# Side-chain changes in a nanobody designed against a SpoIIE family protein phosphatase

Target, a SpoIIE family protein phosphatase: MRVDLASRAPHARKHGTTFAESWQSADGATIVAVGSVPAGIDPVVVSDLLRTGARALVTSSKALGIALGAMDRVVRNHAREHRDDDLAAAVVLFAFAPDGQDLDVAGAGQLHAALIDGSGKQHPLHGRGGALGTGIEPKDLVEHVHLRRDDLVVAATVALDHGWWDSGLRTAEALLHRADAHDASAAVVARE

Starting nanobody (VHH): QVQLVESGGGLVQAGGSLRLSCAASGRSVSDFNVGWFRQAQGKEREFVATITKDRDITYYTNSVKGRFTISRDDATNTVYLQMNSLKPEDTAIYYCAAEETEDSSGPVEADDADYWGQGTQVTVSS

Computed backbone of the complex, before any changes:
């Protein structure tokens, strides 16, 4: 399986308000995390907390729901401590089985995540839930998908339009370039 | 007119397995997102699992993930819930529900379900 990641940060910043990360879990799953903090007092700081927290919390493919619950609490506690009534955060977590045939998805907040089949039809993933830190119960909803050979799995902080898929350059960088994004992240994963 | 009939419930010892069936009549199960819910005595009805129409995307509540499997067989017009490694806390009445939608996104929510079965009792003894 191929994991393609892209991130863009605003001028003069090392990290923006979004992230896309990938790692191997202890049980051999490939983990992909994409997150966004579009509003709040310190959105870059919260984005960094979520980025590093996801890597620390998602230690197995079975940890997605528990990790989301912990991340929800981190965001909620940060908002309370800093009196940040406008803090908004979103994350999606993918766990790909070692054989590349099975995918677990968990997420909260507004992100663009989808399974795109070989015909280009988009099947939304992580379709229900509020933003992190609002007291939602993200730990209770984990999606499972059996992947076909020509499937793409995509998460982005920008909208997924058909023009990107139709172009044939089905990379995360092409997605961000097409959106003319300045603070954005995306992941594109192919099963083959 | 769609009717859903659950079957396969019963008494089983902890660690055991059961397979619940939700047989549909009137229309194809492939026209719906189909979900399982359960209600233990004295508790609120809770979501267990959904299988979406078309692409078979599945959703599970975290407490059943890895133990329960939802599936659909279009030839028999039936949705199944395979329940393995059963625990006493799985004891409940299990309901099948179907949501007619043009969208295949998200799990079935109880308030959006158009059709419900009558339920089947599952009892897991210690």
């Amino acid at each position: 399986m191929r994991v393609d990641l892209a991130s863009r940060a605003p001028h003069a910043r090392k990290h923006g308000t979004t992230f896309a990360e990938s790692w191997q879990s202890a049980d051999g799953a490939t983990i992909v995390a994409v997150g966004s903090v579009p509003a709040g007092i310190d959105p870059v700081v919260v984005s960094d907390l979520l980025r590093t927290g996801a890597r620390a919390l998602v230690t197995s493919s079975k940890a997605l729901g528990i990790a989301l619950g912990a991340m929800d609490r981190v965001v909620r506690n940060h908002a309370r401590e800093h009196r940040d009534d406008d803090l908004a955060a979103a994350v999606v977590l993918f766990a790909f089985a070692p054989d590349g045939q099975d995918l677990d998805v968990a997420g909260a907040g507004q992100l663009h995540a989808a399974l795109i089949d070989g015909s280009g039809k988009q099947h939304p993933l992580h379709g229900r839930g509020g933003a992190l830190g609002t007291g939602i119960e993200p730990k209770d909803l984990v999606e499972h998908v059996h992947l076909r050979r020509d499937d793409l799995v995509v998460a982005a902080t920008v909208a997924l339009d058909h023009g990107w898929w139709d172009s044939g350059l089905r990379t995360a960088e092409a997605l961000l370039h097409r959106a003319d994004a300045h603070d954005a992240s995306a992941a594109v994963v192919a099963r083959e | 007119q769609v009717q859903l009939v659950e079957s396969g419930g019963g008494l089983v010892q902890a660690g055991g397995s059961l397979r619940l069936s939700c047989a549909a009549s009137g229309r194809s199960v492939s026209d719906f997102n189909v979900g399982w819910f359960r209600q233990a005595q004295g508790k609120e009805r809770e979501f267990v699992a959904t299988i979406t129409k078309d692409r078979d995307i599945t959703y599970y509540t975290n407490s059943v993930k890895g133990r329960f499997t939802i599936s659909r067989d279009d030839a028999t017009n039936t949705v199944y819930l395979q329940m393995n490694s059963l625990k006493p806390e799985d004891t409940a009445i299990y309901y099948c529900a179907a949501e007619e939608t043009e969208d295949s996104s998200g799990p079935v929510e109880a308030d959006d379900a158009d059709y419900w079965g009558q339920g089947t009792q599952v009892t897991v003894s210690s």

Residues are numbered sequentially along each chain, not by an antibody scheme. All structures are predicted, and every binding outcome is inferred from them without measurement.

The site centres on the target strand from Glu143 to His146 and the neighbouring stretch from Lys121 to Arg128. It mixes nonpolar side chains, including Leu115 and Val145, with charges of both signs. In the starting model, the nanobody's second complementarity-determining region (CDR2) pairs with the backbone of that strand, nearby framework residues extend the contact, and CDR3 reaches target Pro124 and Arg128. Each mutant is made from, and compared with, the baseline, meaning the best design up to that point.

## 1. R55P

Arg55 in CDR2 lies against target Leu115, His123 and the like-charged Arg148, hydrogen-bonds to the His146 backbone and forms a salt bridge with Asp151. Proline here is expected to reduce affinity, and the starting design remains the baseline. The mutant has no reliably modelled binding position. Proline can supply neither polar interaction and restricts the backbone, and either effect could contribute.

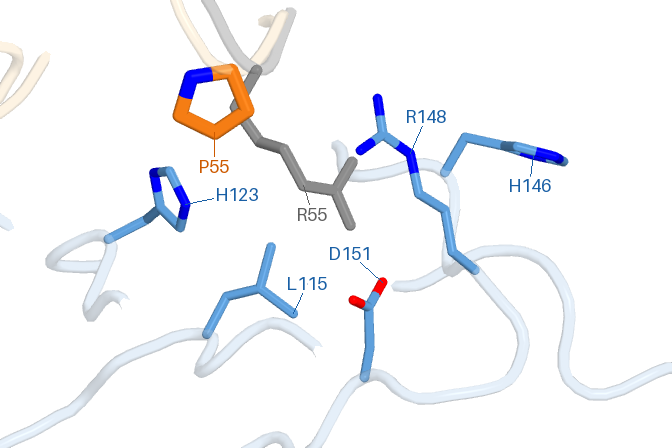
R55P is overlaid on the baseline pose near target Leu115, His123 and Asp151, with the old side chain gray, the new one orange and target residues blue. Each close-up shows one of several predicted models, with close polar atoms joined by dashes; a bond that most other predictions lack is treated as absent in the text.

## 2. T52R

Thr52 in CDR2 makes no persistent contact with the target. With arginine, predicted affinity is essentially unchanged, and the change is not adopted. Arg52 also finds no lasting partner, while binder Lys65 and Ser105 lose contact with target Val142 and Pro124, respectively. The backbone of binder Pro107 also gives up its hydrogen bond to target Arg128, apparently at little net cost.

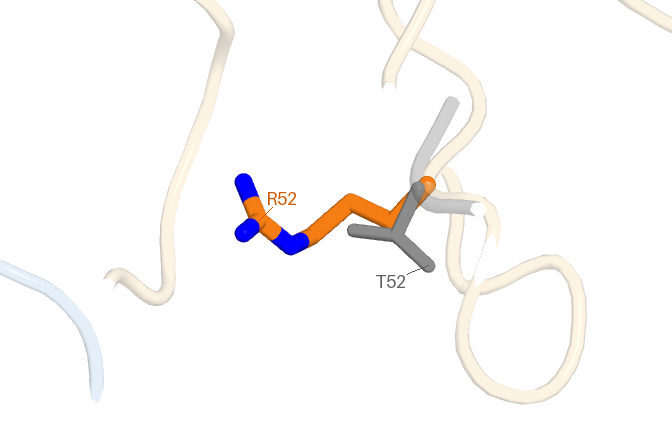
T52R is shown with no target residue close enough to draw.

## 3. R55Y

Tyrosine replaces binder Arg55, the partner of target Asp151 and the His146 backbone. The expected result is reduced affinity, so the baseline stands. The complex is too uncertain to assign contacts. An aromatic ring offers packing surface, but probably cannot make up for the lost positive charge.

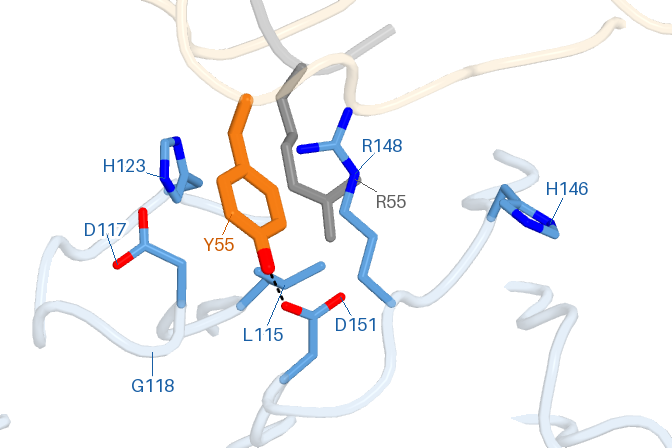
R55Y is shown among target Leu115, His123, His146, Arg148 and Asp151.

## 4. I57Y+T58K+E109R

In CDR2, Ile57 touches target Val145 and Thr58 hydrogen-bonds to the backbone of target His144. In CDR3, Glu109 forms a salt bridge with target Arg128. Together the changes are expected to reduce affinity, and none is kept. No dependable pose emerges. Crowding along the strand and repulsion between binder Arg109 and target Arg128 are both plausible, but cannot be separated.

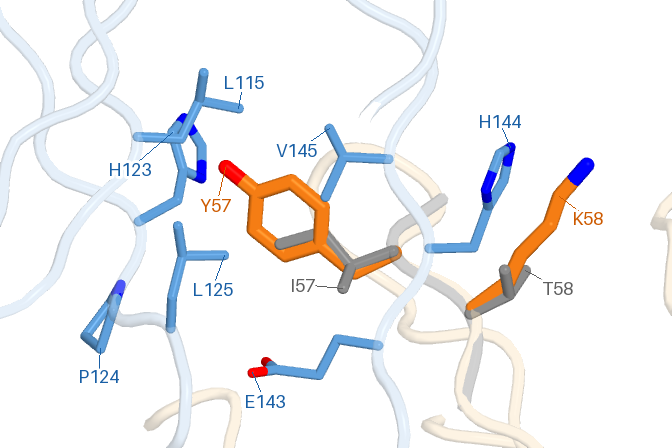
I57Y and T58K are overlaid on the baseline pose beside target Glu143, His144 and Val145.

## 5. T52R+S105A+D112G

Binder Thr52 has no stable partner, while in CDR3 Ser105 touches target Pro124 and Asp112 pairs with target Arg128. This combination is expected to enhance affinity and becomes the baseline.

Binder Ala105 now rests against target Pro124, Leu125 and His126, whereas Arg52 and Gly112 make no lasting contact. The Asp112 salt bridge disappears, as do the backbone hydrogen bond from binder Tyr60 to target Val142 and some other contacts with target Arg128. A small nonpolar side chain may suit the surface around Pro124, and glycine may let CDR3 relax. Since T52R alone is neutral, the gain seems to need at least one CDR3 change, though neither is isolated.

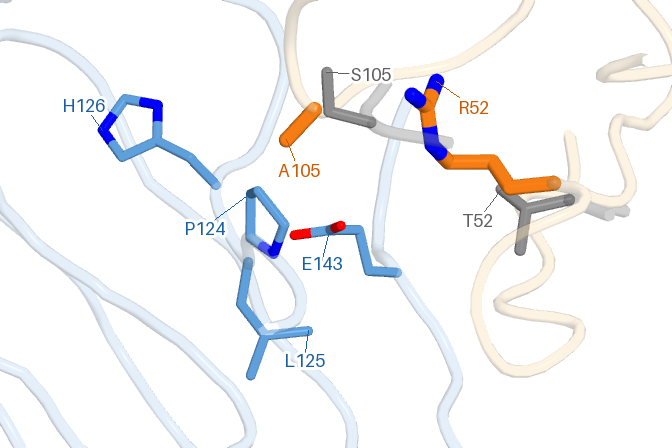
S105A and T52R are shown with target Pro124, Leu125, His126 and Glu143.

## 6. R55L

In the new baseline, binder Arg55 still spans target Leu115, His123, His146, Arg148 and Asp151. Leucine is expected to reduce affinity sharply and is discarded. The nanobody cannot be placed with confidence. Leucine retains aliphatic bulk but lacks the guanidinium group, suggesting that nonpolar contact alone is insufficient here.

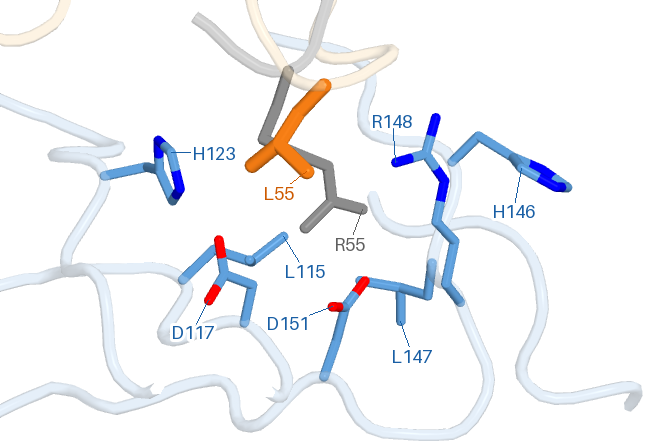
R55L is shown near target Leu115, His123, His146 and Asp151.

## 7. D54L+T58Y+A105W

Asp54 in CDR2 touches and hydrogen-bonds to target His123. Binder Thr58 pairs with target His144, and binder Ala105 lies along target Pro124 to His126. Predicted affinity falls with these changes, leaving the baseline in place. The new contacts are unresolved. All three replacements are bulkier and may crowd the interface, but no single one can be blamed.

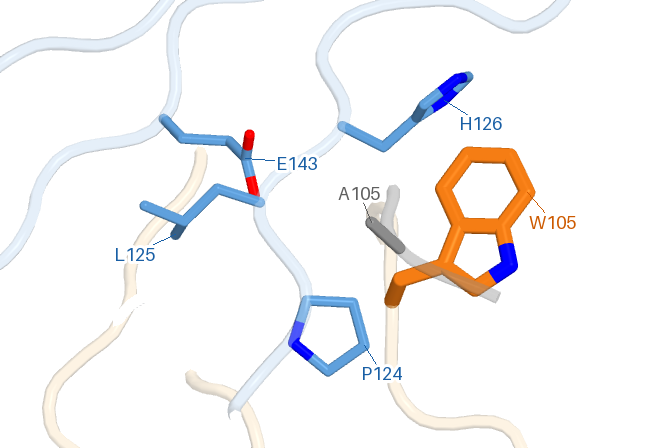
A105W is shown beside target Pro124, Leu125, His126 and Glu143.

## 8. R55P+A105G+E109R

Binder Arg55 and Glu109 form salt bridges with target Asp151 and Arg128, respectively, and binder Ala105 contacts target Pro124 to His126. A large reduction in affinity is expected, and the mutant is set aside. Its binding mode is uncertain. R55P is already unfavorable alone in the starting design, and losing the alanine methyl group or placing a positive charge near target Arg128 may add to the cost.

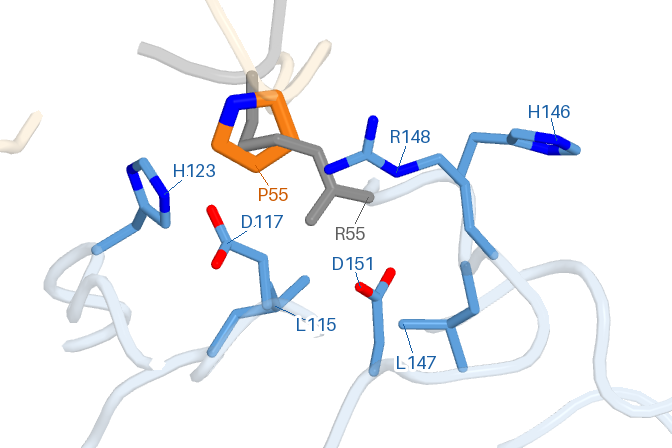
R55P is shown with target Leu115, His123, His146, Arg148 and Asp151.

## 9. D54E

This change lengthens binder Asp54, which contacts and hydrogen-bonds to target His123. Affinity is expected to stay about the same, so aspartate is retained. Glu54 preserves those interactions and adds a salt bridge to target Lys121, while binder Asn62 and Ala105 lose touch with target Lys139 and His126, respectively. The gain and losses may offset each other.

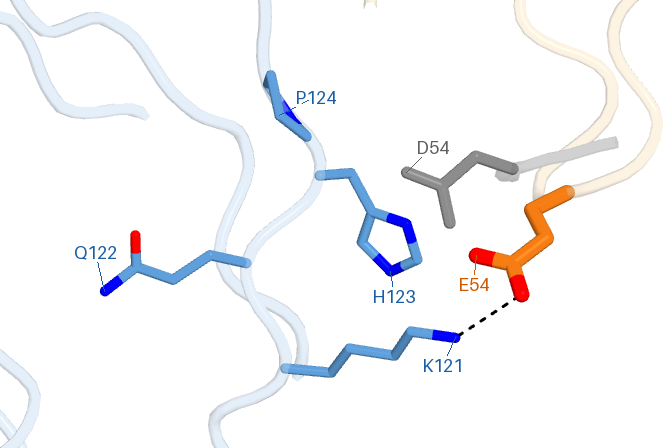
D54E is shown alongside target Lys121, Gln122, His123 and Pro124.

## 10. Y59R

Tyr59 in CDR2 leans on target Glu143 and hydrogen-bonds to it. Arginine is expected to enhance affinity and is carried forward.

Arg59 contacts target Asp140 and hydrogen-bonds to its backbone. Binder Arg52, previously unengaged, now forms a salt bridge with target Glu143 and a hydrogen bond to the Pro124 backbone. Binder Ala105 and Pro107 lose their respective contacts with target His126 and Leu141. Positive charge suits this acidic patch, and removing tyrosine may open Glu143 to Arg52, so part of the benefit is probably indirect.

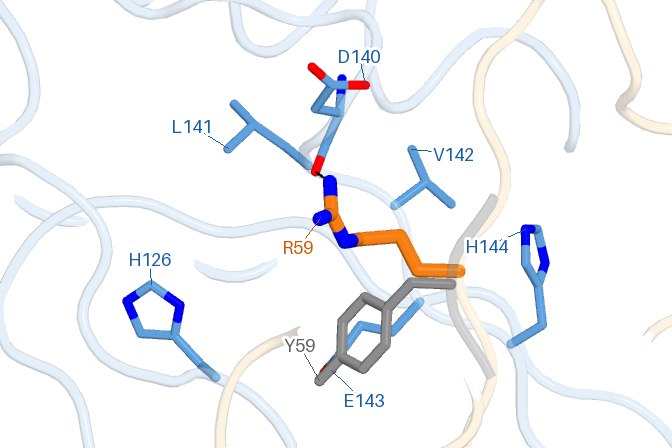
Y59R is shown with target His126 and the segment from Asp140 to His144.

## 11. R55D

Aspartate reverses the charge of binder Arg55, which pairs with target Asp151 and lies close to target Arg148. The change is expected to reduce affinity greatly and is not kept. No trustworthy pose is obtained. Although Arg148 might seem to invite an acid, aspartate is short and may be repelled by Asp151. As with proline, tyrosine and leucine, the likely loss is arginine's combination of reach, charge and hydrogen bonding.

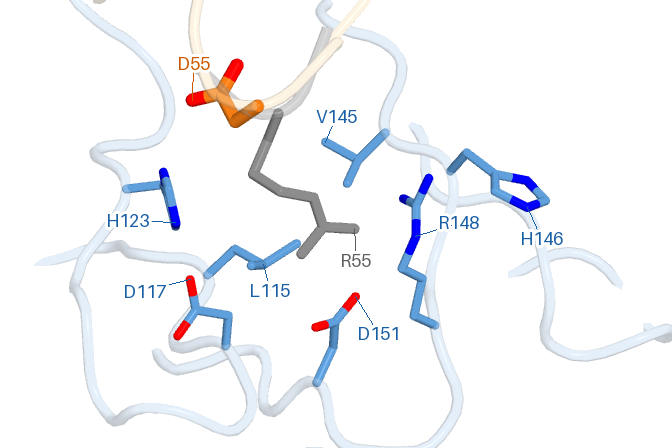
R55D is shown among target Asp117, His123, His146, Arg148 and Asp151.

## 12. N33D

Asn33 in CDR1 has no sustained contact with the target. Enhanced affinity is expected with aspartate, and this mutant becomes the baseline.

Asp33 has no steady target partner either. Elsewhere, binder Asp54 and Asp103 gain salt bridges to target Lys121, and binder Glu99 gains one to target Arg128. Hydrogen bonds from binder Asp54 to target His123 and from binder Arg59 to target Asp140 are lost, and binder Ala105 eases away from target Pro124. The added charge may shift the loops toward the target's basic residues, although the contacts do not reveal how.

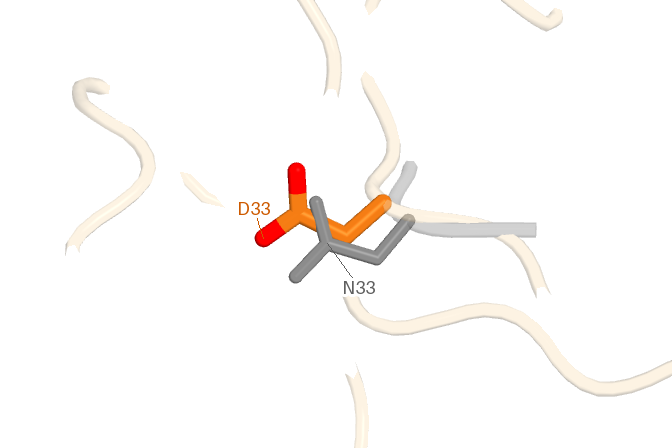
N33D is shown without target residues, as none is near enough to draw.

## 13. D56T+I57V+S104Y

In CDR2, Asp56 grazes target His144 and Ile57 sits against target Glu143 and Val145. In CDR3, Ser104 only brushes target Pro124. These changes are expected to reduce affinity substantially, and the baseline holds.

Binder Thr56 gains a backbone hydrogen bond with target His146, and Val57 keeps the isoleucine's partners. Binder Tyr104 touches target Gly127 and hydrogen-bonds to Glu143, while binder Arg59 regains its bond to target Asp140. However, the salt bridges from binder Glu99 and Asp103 disappear. Their loss may outweigh the new contacts, though the responsible change is not identified.

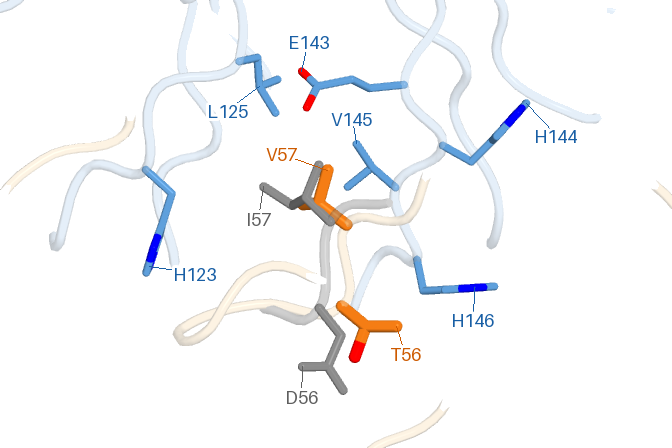
I57V and D56T are shown near target His123 and the strand from Glu143 to His146.

## 14. T58R

Binder Thr58 shares a main-chain hydrogen bond with target His144. Arginine is expected to reduce affinity, so threonine stays. The main-chain bond survives, but the longer side chain adds no contact, and binder Glu99 loses its salt bridge to target Arg128. That distant loss may account for the result, though its link to position 58 is unclear.

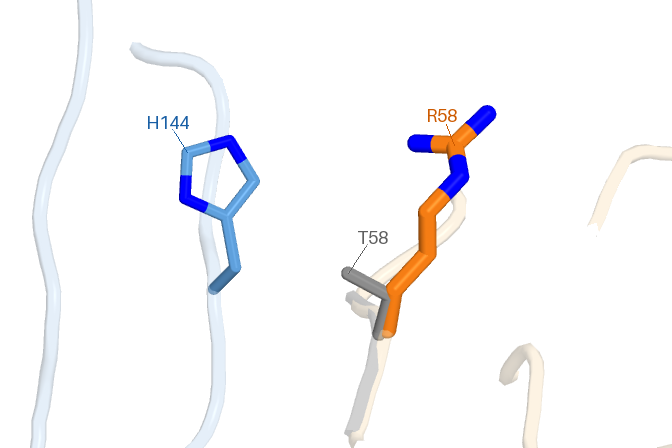
T58R is shown next to target His144.

## 15. R52T+R59Y+A105S

These changes restore three starting residues. In the baseline, binder Arg52 bonds to target Pro124 and Glu143, Arg59 touches target Asp140, and Ala105 skims target Pro124 and Gly127. Expected affinity drops steeply, and the reversions are rejected.

Binder Thr52 is disengaged, Tyr59 returns to target Glu143, and Ser105 makes only glancing contact. Binder Lys65 and Glu109 recover salt bridges with target Asp104 and Arg128, respectively, but binder Glu99 loses its own and Ile57 leaves target Glu143. The result fits cooperation between the binder's Arg52 and Arg59, without excluding a role for position 105.

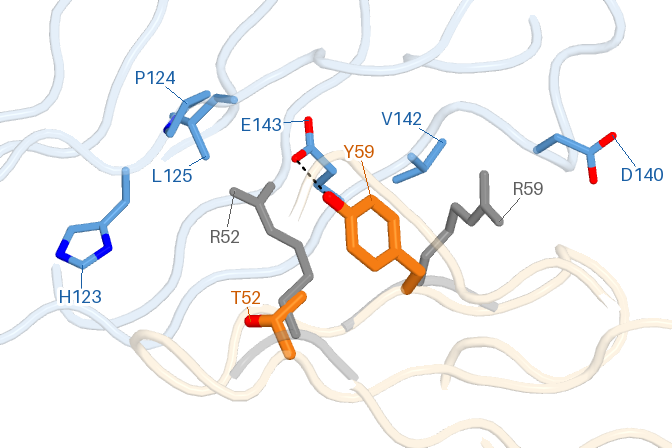
R59Y and R52T are shown with target Pro124, Asp140, Val142 and Glu143.

## 16. D54N

Binder Asp54 forms a salt bridge with target Lys121 and rests against His123. Its neutral counterpart, asparagine, is expected to reduce affinity and is not adopted. Asn54 makes only marginal contact with either target residue. Because the shape is similar, and glutamate is tolerated in an earlier baseline, negative charge appears to be the useful property.

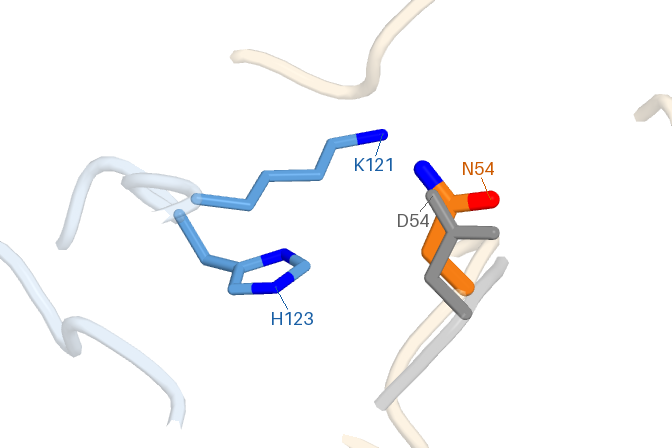
D54N is shown beside target Lys121 and His123.

## Final design and target preferences

The best design is mutant 12, which carries N33D+T52R+Y59R+S105A+D112G. Its interface is confidently modelled, and it is expected to have much higher affinity than the starting nanobody.

Final sequence: QVQLVESGGGLVQAGGSLRLSCAASGRSVSDFDVGWFRQAQGKEREFVATIRKDRDITRYTNSVKGRFTISRDDATNTVYLQMNSLKPEDTAIYYCAAEETEDSAGPVEADGADYWGQGTQVTVSS

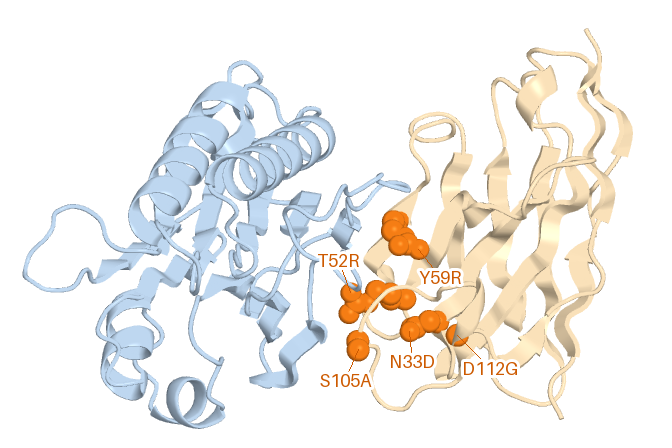
The whole final complex is shown with the target pale blue, the binder pale orange and the side chains that differ from the start as orange spheres.

The predictions favor an interface carried by CDR2, with binder Thr58 paired to the backbone of target His144 and aliphatic Ile57 against target Glu143 and Val145. Arginine is preferred at binder position 55, where it reaches target Asp151 and the His146 backbone. Arginines at binder positions 52 and 59 appear to work together at target Glu143 and Asp140.

The target's basic residues call for acids: binder Asp54 and Asp103 at target Lys121, and binder Glu99 at target Arg128, with Glu109 alongside. Aspartate at binder position 33 seems to help indirectly. Small residues at binder positions 105 and 112 belong to the favored combination, although their separate effects are unknown.

The predictions disfavor replacing binder Arg55 with proline, tyrosine, leucine or aspartate, neutralizing Asp54, and placing arginine at position 58. Extra bulk at binder positions 57, 104 or 105 and positive charge at 109 are also suspect, but only on the evidence of combined changes. New contacts are best judged against the whole modelled interface, particularly whether the CDR3 salt bridges survive.